Side-chain preferences of a minibinder for phosphopantetheine adenylyltransferase

The starting design is a 75-residue minibinder that lays its first β-strand alongside a strand of the target, phosphopantetheine adenylyltransferase. The structures and outcomes described here are plausible results of computation, and none has been verified by experiment.

Target sequence: MPIAMYPGSFDPVTRGHLDIIKRSSRMFDTLIVAVLNNSAKTPLFTVKEREEMLRECCKDIPNVKVMSFDGLTVNFAQQQHATVMVRGLRAVTDFENEIQLAHTNHALYPGIETVFLSTSLKWSYLSSTIVREAAHYNHDVSKFVTPNVEAALKKKIREGKV

Starting design: RLFIFIDFEGPYIFLIIRLFNDEDLKKAKEIAKKFKDAKMELKEDKKGRRYAVIKFKDTPENMKKLGAVVAENSQ

This is the structural model for those sequences.
């Protein structure tokens, strides 16, 4: 079974992300959950905080490795000897739009295969942006994130950073 | 190479392969044979886009085979 990579910002990781991680981890020898260290946006959580939350969330999934990277995602995949890039998609209609991106990834790294996994319907609306917004307005986020992530969000609220 | 979408519904996995030509169809048929309980259907959307849909049970054995299929997918 091969090495696969699931890249993202994970700011913070959501139950939607974990659904994809759990399903992907069953297919591959190693799943690298790769946290993008990109300062183009102002993240709520540092890379270290995002890595720590992911490691706790995935502690019972032995073939998951949490890493961070900067620069081009396909270059990091090549560096880690990943041969599969995982992307989450909601519906097959999104798949046609994403085929173009898969062509680009293959052109940059011919050894990479992009696979698209569906998100379950109950997580189809869920994003880190929605979670951060709900937390900002003091809505209960426990249905969208795990307890450790919820605690981290509450800490950021107390610090006035959300 | 094949463009693969994997959909999960209840106890089943749907392996959806976009078909651009007859070689893609040949490869899709070969993939379906790797899964003992698999059933394959050909689908076409309103724009004439063709897909092979391979349905099989979500089992640990089938998930490992699926990972190998995805990783070995090439031009």

The backbone of binder Ile4 and Ile6 hydrogen-bonds to the target strand at Phe116 and Ser118. Along the same binder strand, Phe3 rests on the target's Ile99, Ala102 and His103, Phe5 on Phe95, Phe116 and Ser118, and Phe8 on Arg23 and Leu117. The binder's second helix covers target Met27, Phe28, Val84 and Val115. Salt bridges join binder Arg18 to target Glu96 and binder Asp58 to target Arg26. Each trial makes one or more swaps in the parent, the best design so far, and is compared with it.

(1) M63I leaves predicted binding about the same. In the binder's second helix, isoleucine lies against target Arg26 and Met27 just as methionine does, and binder Ser74 picks up a contact with target Glu113. Either hydrophobic side chain seems adequate here, and the parent keeps Met63.

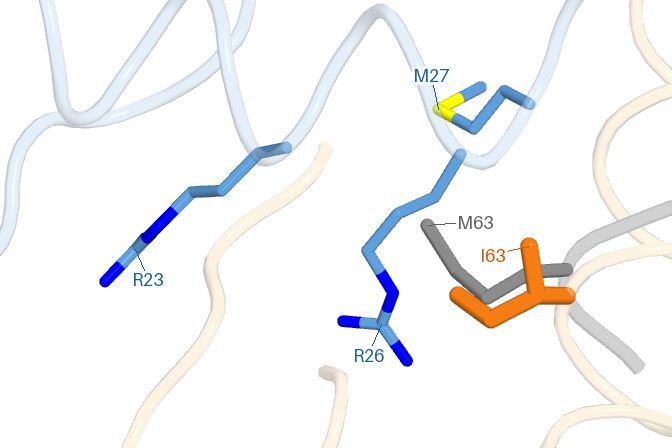
M63I beside target Arg23, Arg26 and Met27, with the old side chain in gray, the new one in orange and target residues in blue. Dashes in these pictures mark polar contacts in a single prediction; some don't hold up in repeat predictions, and the text doesn't count them.

(2) K64W is disfavored by the calculation. Lys64, on the same helix, only grazes target Arg26, and the tryptophan variant cannot be placed reliably on the target. Losing so marginal a contact does not explain the result, and the swap is dropped.

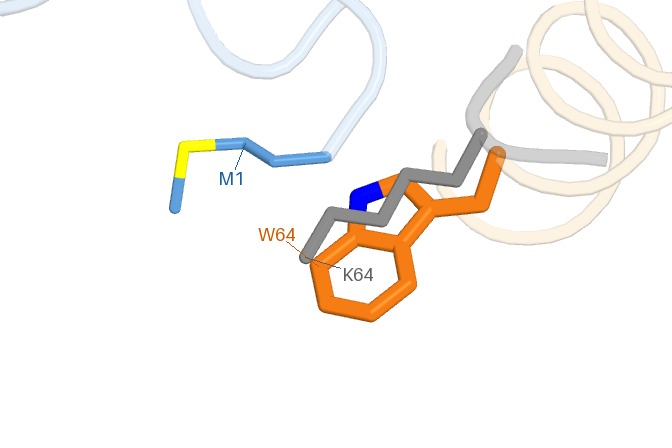
K64W, shown with target Met1.

(3) R1K+F3L+F8Y is predicted to weaken binding. In the parent, Arg1 leans on target His106, while Phe3 and Phe8 cover target surface at opposite ends of the first strand. The variant has no dependable pose. A smaller side chain at position 3 or an added hydroxyl at position 8 could spoil the fit, but the three swaps cannot be judged separately.

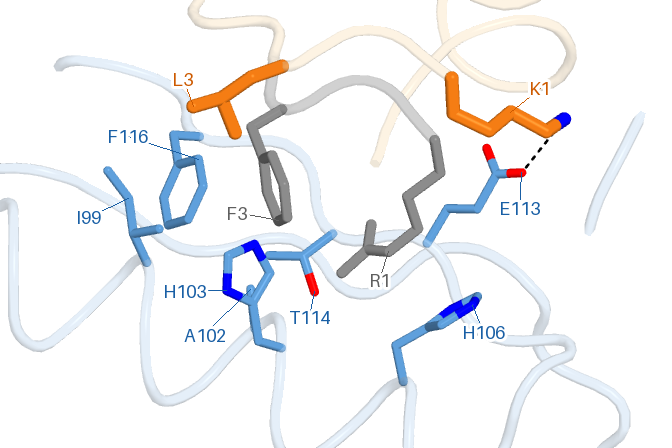
F3L and R1K among target Ile99, Ala102, His103, His106 and Glu113.

(4) R49E makes no appreciable difference to the calculation. Arg49, in the binder's fourth strand, lies against target Glu96, whereas the like-charged glutamate finds no lasting partner. Binder Phe3 also loses touch with target Ala102. Since charge reversal is tolerated, Arg49 probably contributes little, although it stays in the parent.

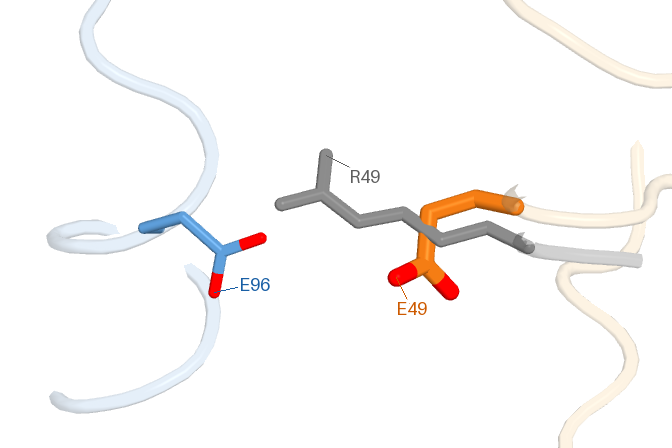
R49E near target Glu96.

(5) With I4M+F5K, the modelled interface improves. Met4 preserves the backbone hydrogen bond to target Phe116. Lys5 still lies against target Phe95 and Phe116, and exchanges the Ser118 contact for one with Leu89. The long aliphatic stem of lysine can pack on hydrophobic residues while its charged tip stays solvated, which may suit this site. Neither swap is tested alone, and both enter the parent.

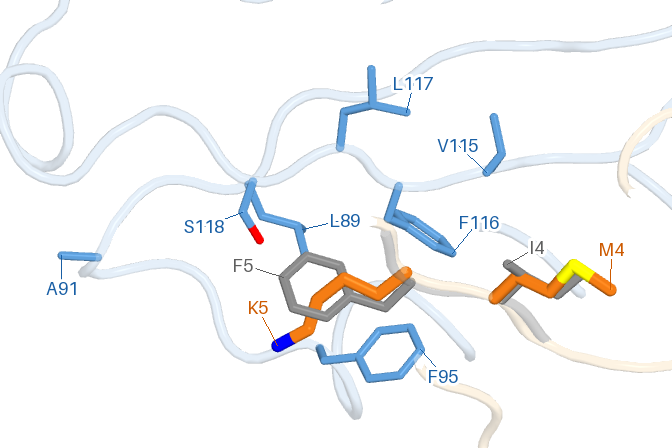
F5K and I4M with target Leu89, Phe95, Val115 and Phe116.

(6) R18Y is expected to reduce affinity. Arg18, in the binder's second strand, forms a salt bridge with target Glu96 and rests on Ile99; tyrosine gives up both and meets Phe95 instead. Binder Lys5 and Tyr51 lose their own contacts with Phe95, suggesting that the new ring displaces them. Binder Arg49 takes up a salt bridge with Glu96, apparently without making up the loss.

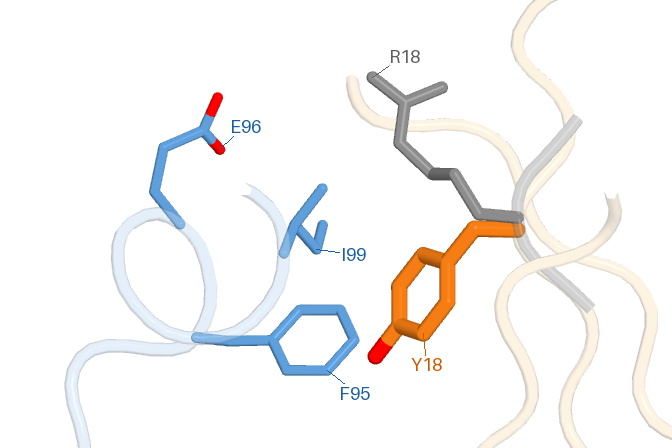
R18Y beside target Phe95, Glu96 and Ile99.

(7) The calculation disfavors R18N+M63S+L66V. Asn18 makes no steady contact with the target, and binder Tyr51 loses its hydrogen bond to Glu96, although Arg49 again bridges to that residue. In the helix, Ser63 keeps target Arg26 but lets go of Met27, which Val66 still touches. The result agrees with a useful role for Arg18, but reduced hydrophobic cover from the helix could also contribute.

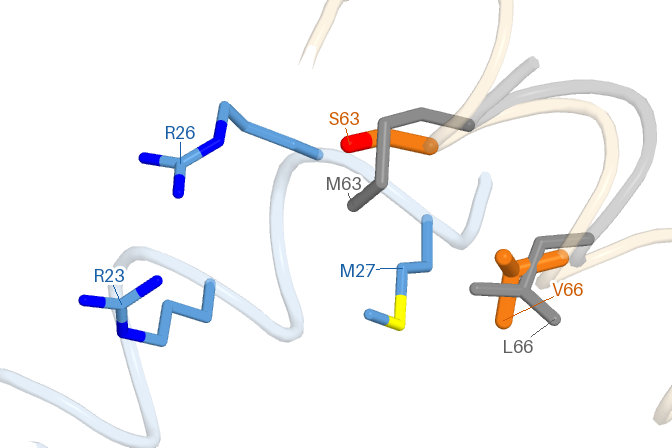
M63S and L66V facing target Arg23, Arg26 and Met27.

(8) M4W+I6Y is predicted to weaken binding greatly. Trp4 leans on target Val115 but loses the backbone hydrogen bond to Phe116. Tyr6 retains the backbone bonds of isoleucine and its contacts with target Met27, Val115 and Leu117. Two large rings may be more than the paired strands can accommodate, and the parent is retained.

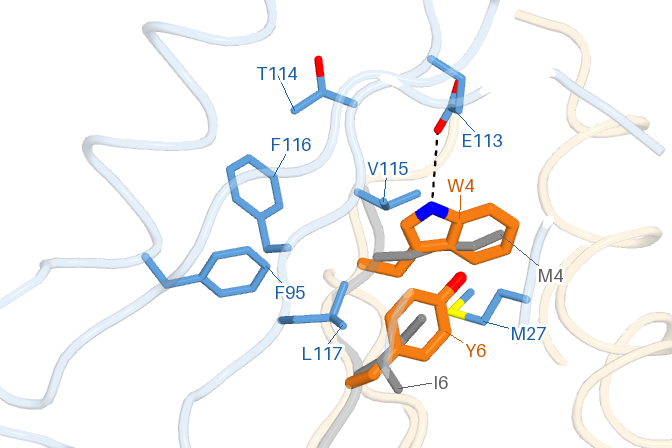
I6Y and M4W with target Met27, Val115, Phe116 and Leu117.

(9) M4V is essentially neutral in the calculation. Valine, a natural strand former, keeps the backbone bond to target Phe116 and adds a contact with Val115. Position 4 thus seems to serve mainly through its backbone, which hints that Lys5 matters more in trial 5 without establishing it. Met4 remains.

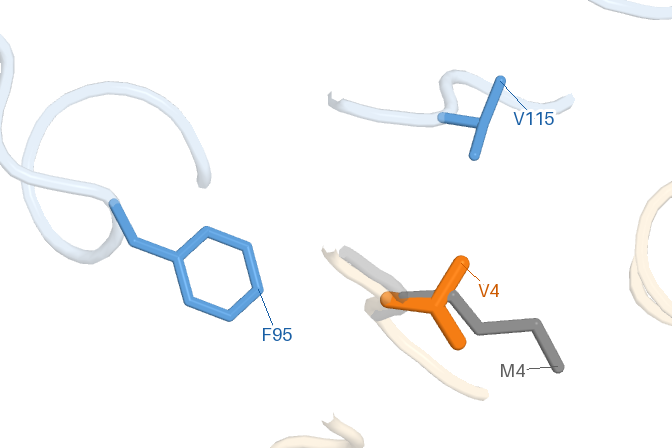
M4V with target Phe95 and Val115.

(10) The modelled interface deteriorates with K5M+M63L. Met5 keeps the partners of lysine and also reaches target Val92 and Ser118, while Leu63 touches Arg26 and Met27 as before. These contacts do not account for the decline. Loss of the lysine's charge is one possibility, but broader packing is clearly no guarantee of a better prediction.

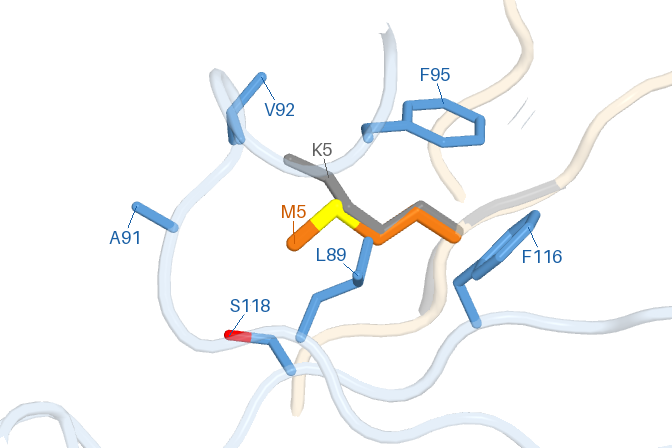
K5M among target Leu89, Val92, Phe95, Phe116 and Ser118.

(11) I6F+R49H is strongly disfavored by the calculation. Phe6 keeps the packing and backbone bonds of isoleucine, and His49 still touches target Glu96, so the contacts offer no explanation. Position 49 tolerates even glutamate, however, and this is the second steep decline with a ring at position 6. Crowding against target Met27, Val115 and Leu117 is a reasonable inference.

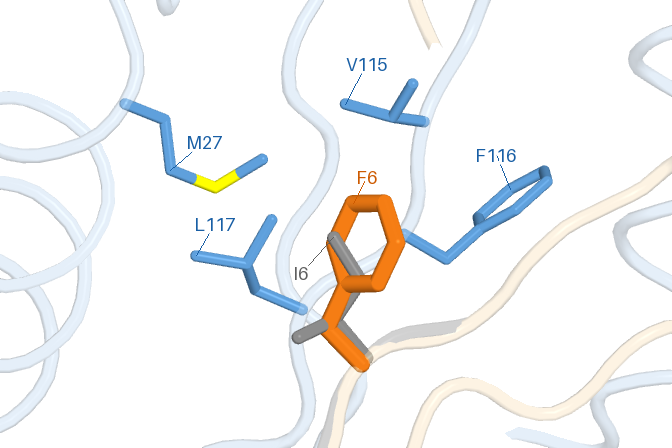
I6F against target Met27, Val115, Phe116 and Leu117.

(12) Affinity is expected to fall with F8M+V70L+N73R. Met8 holds on to target Arg23 but loses Leu117. In the binder's helix, Leu70 no longer reaches target Val84, and Arg73 only brushes Glu113, to which asparagine makes a hydrogen bond. Binder Ile6 also parts from Val115. Any of these losses could matter, and placing an opposite charge near Glu113 does not by itself produce a salt bridge.

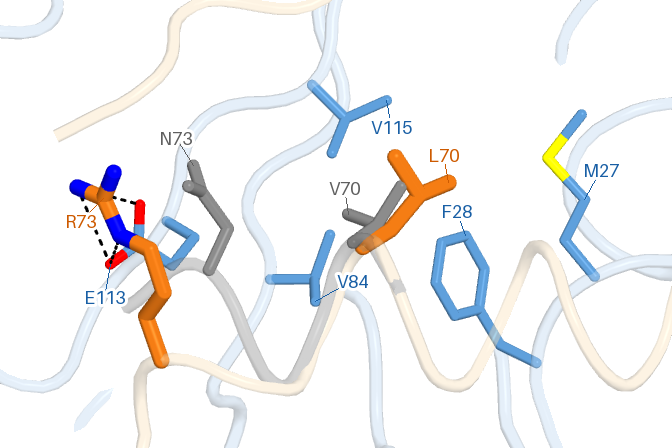
V70L and N73R with target Phe28, Val84, Glu113 and Val115.

(13) K5Q+F8E is predicted to weaken binding sharply, and no trustworthy pose emerges. Glutamine shortens the stem that lies across target Leu89, Phe95 and Phe116. Glutamate might in principle pair with target Arg23, but it replaces the ring that covers Leu117. The first strand may simply be left with too little nonpolar surface.

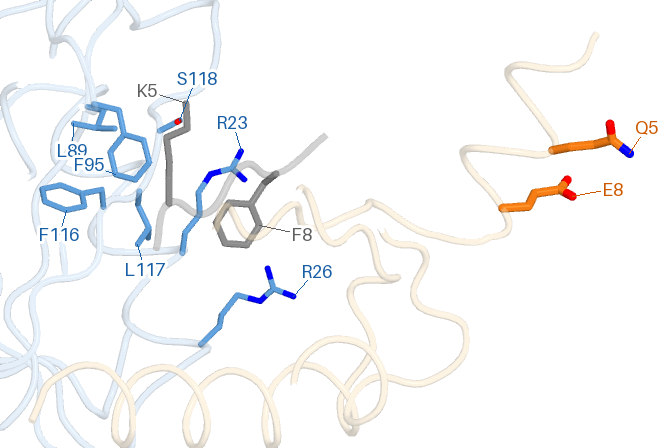
K5Q and F8E laid onto the parent's pose, with target Arg23, Leu89, Phe95, Phe116 and Leu117.

(14) K5D+R18M+D58W is expected to reduce affinity severely. The variant's position on the target is uncertain, so only the parent's contacts can guide interpretation. Met18 and Trp58 cannot form the salt bridges to target Glu96 and Arg26, and Asp5 brings a short acidic group to a hydrophobic patch. Each is a plausible liability.

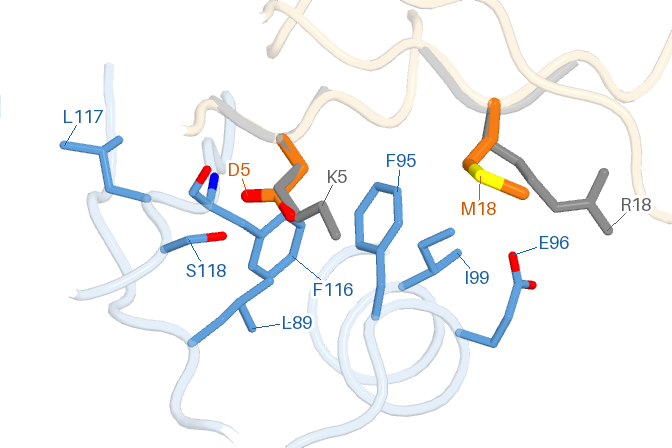
K5D and R18M laid onto the parent's pose, with target Leu89, Phe95, Glu96, Ile99 and Phe116.

(15) With L2V+K5H+V70E, the modelled interface deteriorates markedly and no convincing placement remains. Leu2 hardly meets target Glu113 in the parent, whereas Lys5 and Val70 both cover hydrophobic surface. Burying glutamate against target Phe28, Val84 and Val115 would be costly, though the other swaps may share responsibility.

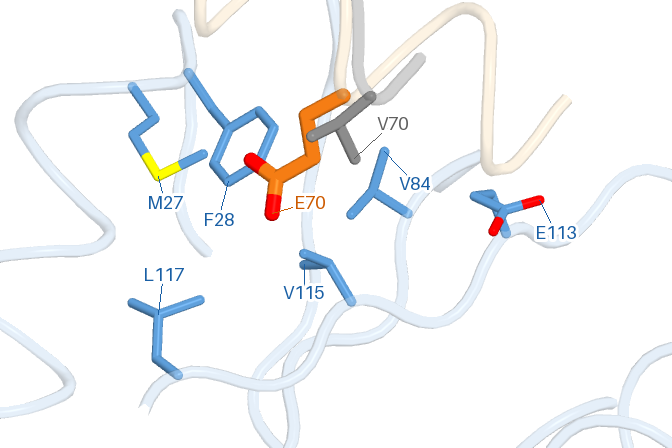
V70E laid onto the parent's pose, with target Phe28, Val84, Glu113 and Val115.

(16) P60D is predicted to strengthen binding. Pro60, early in the binder's second helix, has no regular partner on the target. Aspartate forms a salt bridge with target Arg26, and binder Met63 gains a contact with Arg23. An acid probably suits this position because it faces a basic patch, and aspartate is also comfortable near the start of a helix. The swap is carried forward.

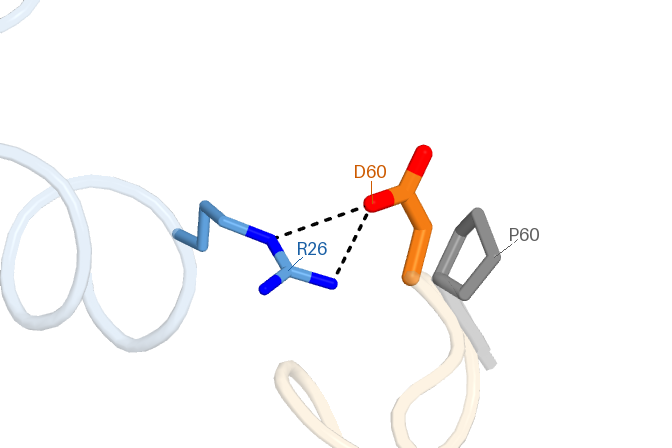
P60D beside target Arg26.

(17) K5I+F8Y is disfavored by the calculation. Ile5 touches target Leu89 and Phe95 but not Phe116, while Tyr8 loses Leu117 and only skims Arg23. Binder Phe3, Arg18 and Tyr51 also shed contacts with the target helix running from Phe95 to Ala102. Although binder Asp7 settles against Ser118, the pattern suggests a generally looser fit.

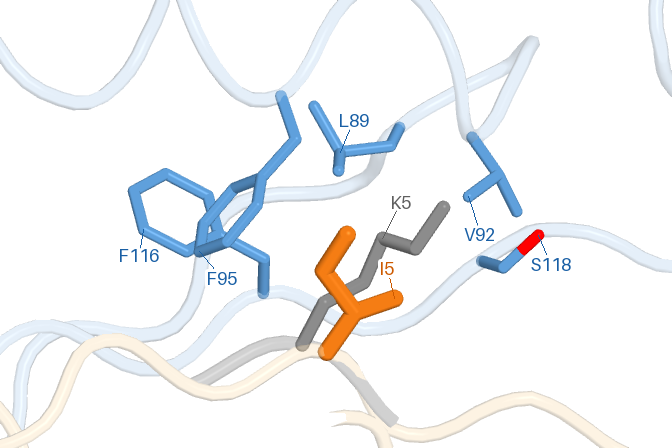
K5I with target Leu89, Val92, Phe95 and Phe116.

(18) I6A+D7E+S74H is expected to enhance affinity. Ala6 gives up packing on target Met27, Val115 and Leu117 yet keeps the backbone bonds to Phe116 and Ser118. Glu7 rests on Ser118 in place of the hydrogen bond made by aspartate. Near the binder's C-terminus, His74 lies against target Glu113, which serine scarcely reaches, and forms a backbone-mediated hydrogen bond with it. The gain may come from this new attachment or from relieved crowding at position 6. All three swaps join the parent.

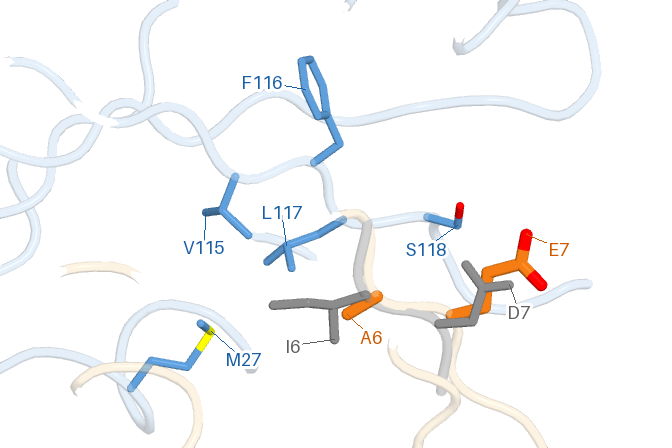
I6A and D7E with target Met27, Val115, Phe116, Leu117 and Ser118.

(19) Binding is predicted to weaken with K5Y+H74N. Tyr5 touches the same target residues as lysine, namely Leu89, Phe95 and Phe116. Asn74 stays against target Glu113 but lacks the hydrogen bond. That loss or the removal of the lysine's charge could be responsible, and the parent stands.

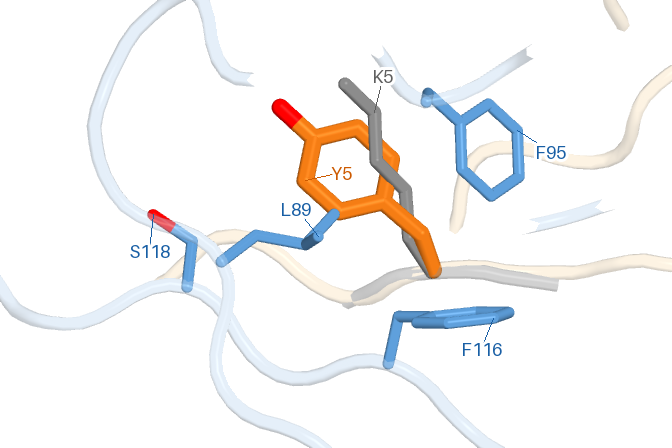
K5Y among target Leu89, Phe95, Phe116 and Ser118.

The best design overall is that of trial 18, carrying I4M+F5K+I6A+D7E+P60D+S74H. The calculation favors it far above the starting design and places it on the target with confidence.

Final design: RLFMKAEFEGPYIFLIIRLFNDEDLKKAKEIAKKFKDAKMELKEDKKGRRYAVIKFKDTDENMKKLGAVVAENHQ

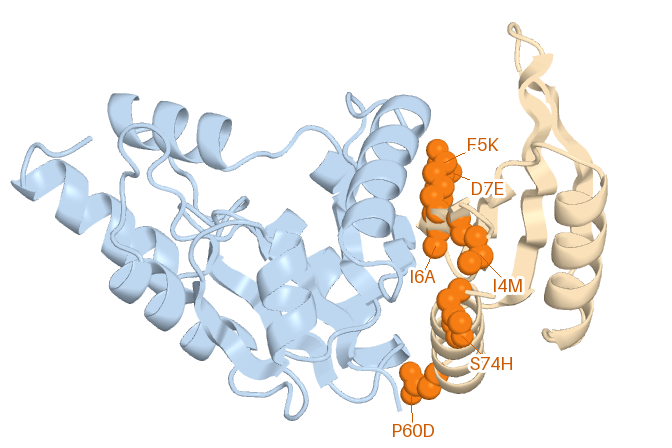
The whole final complex, with the target in pale blue, the binder in pale orange and the side chains that differ from the start as orange spheres.

The predictions favor a binder that pairs its backbone with target Phe116 and Ser118 through positions 4 and 6. Isoleucine, methionine or valine serves at position 4, and alanine suffices at position 6; aromatic rings at either appear only in strongly disfavored variants. Lysine is the preferred residue at position 5, across target Leu89, Phe95 and Phe116, and phenylalanine at positions 3 and 8, although these positions are only ever changed together with others. The helix is best kept hydrophobic at positions 63, 66 and 70, where it faces target Met27, Val84 and Val115.

Around this core, the predictions favor complementary polar groups: Arg18 for target Glu96, acids at positions 58 and 60 for the basic patch of Arg23 and Arg26, and Asn73 and His74 for Glu113. Of these, Arg18 and Asp60 have the support of single swaps, whereas position 49 tolerates a change of charge. They argue against removing the salt bridges at positions 18 and 58, placing acids against the hydrophobic patches at positions 5, 8 and 70, and adding bulk at the strand pairing or tryptophan at position 64.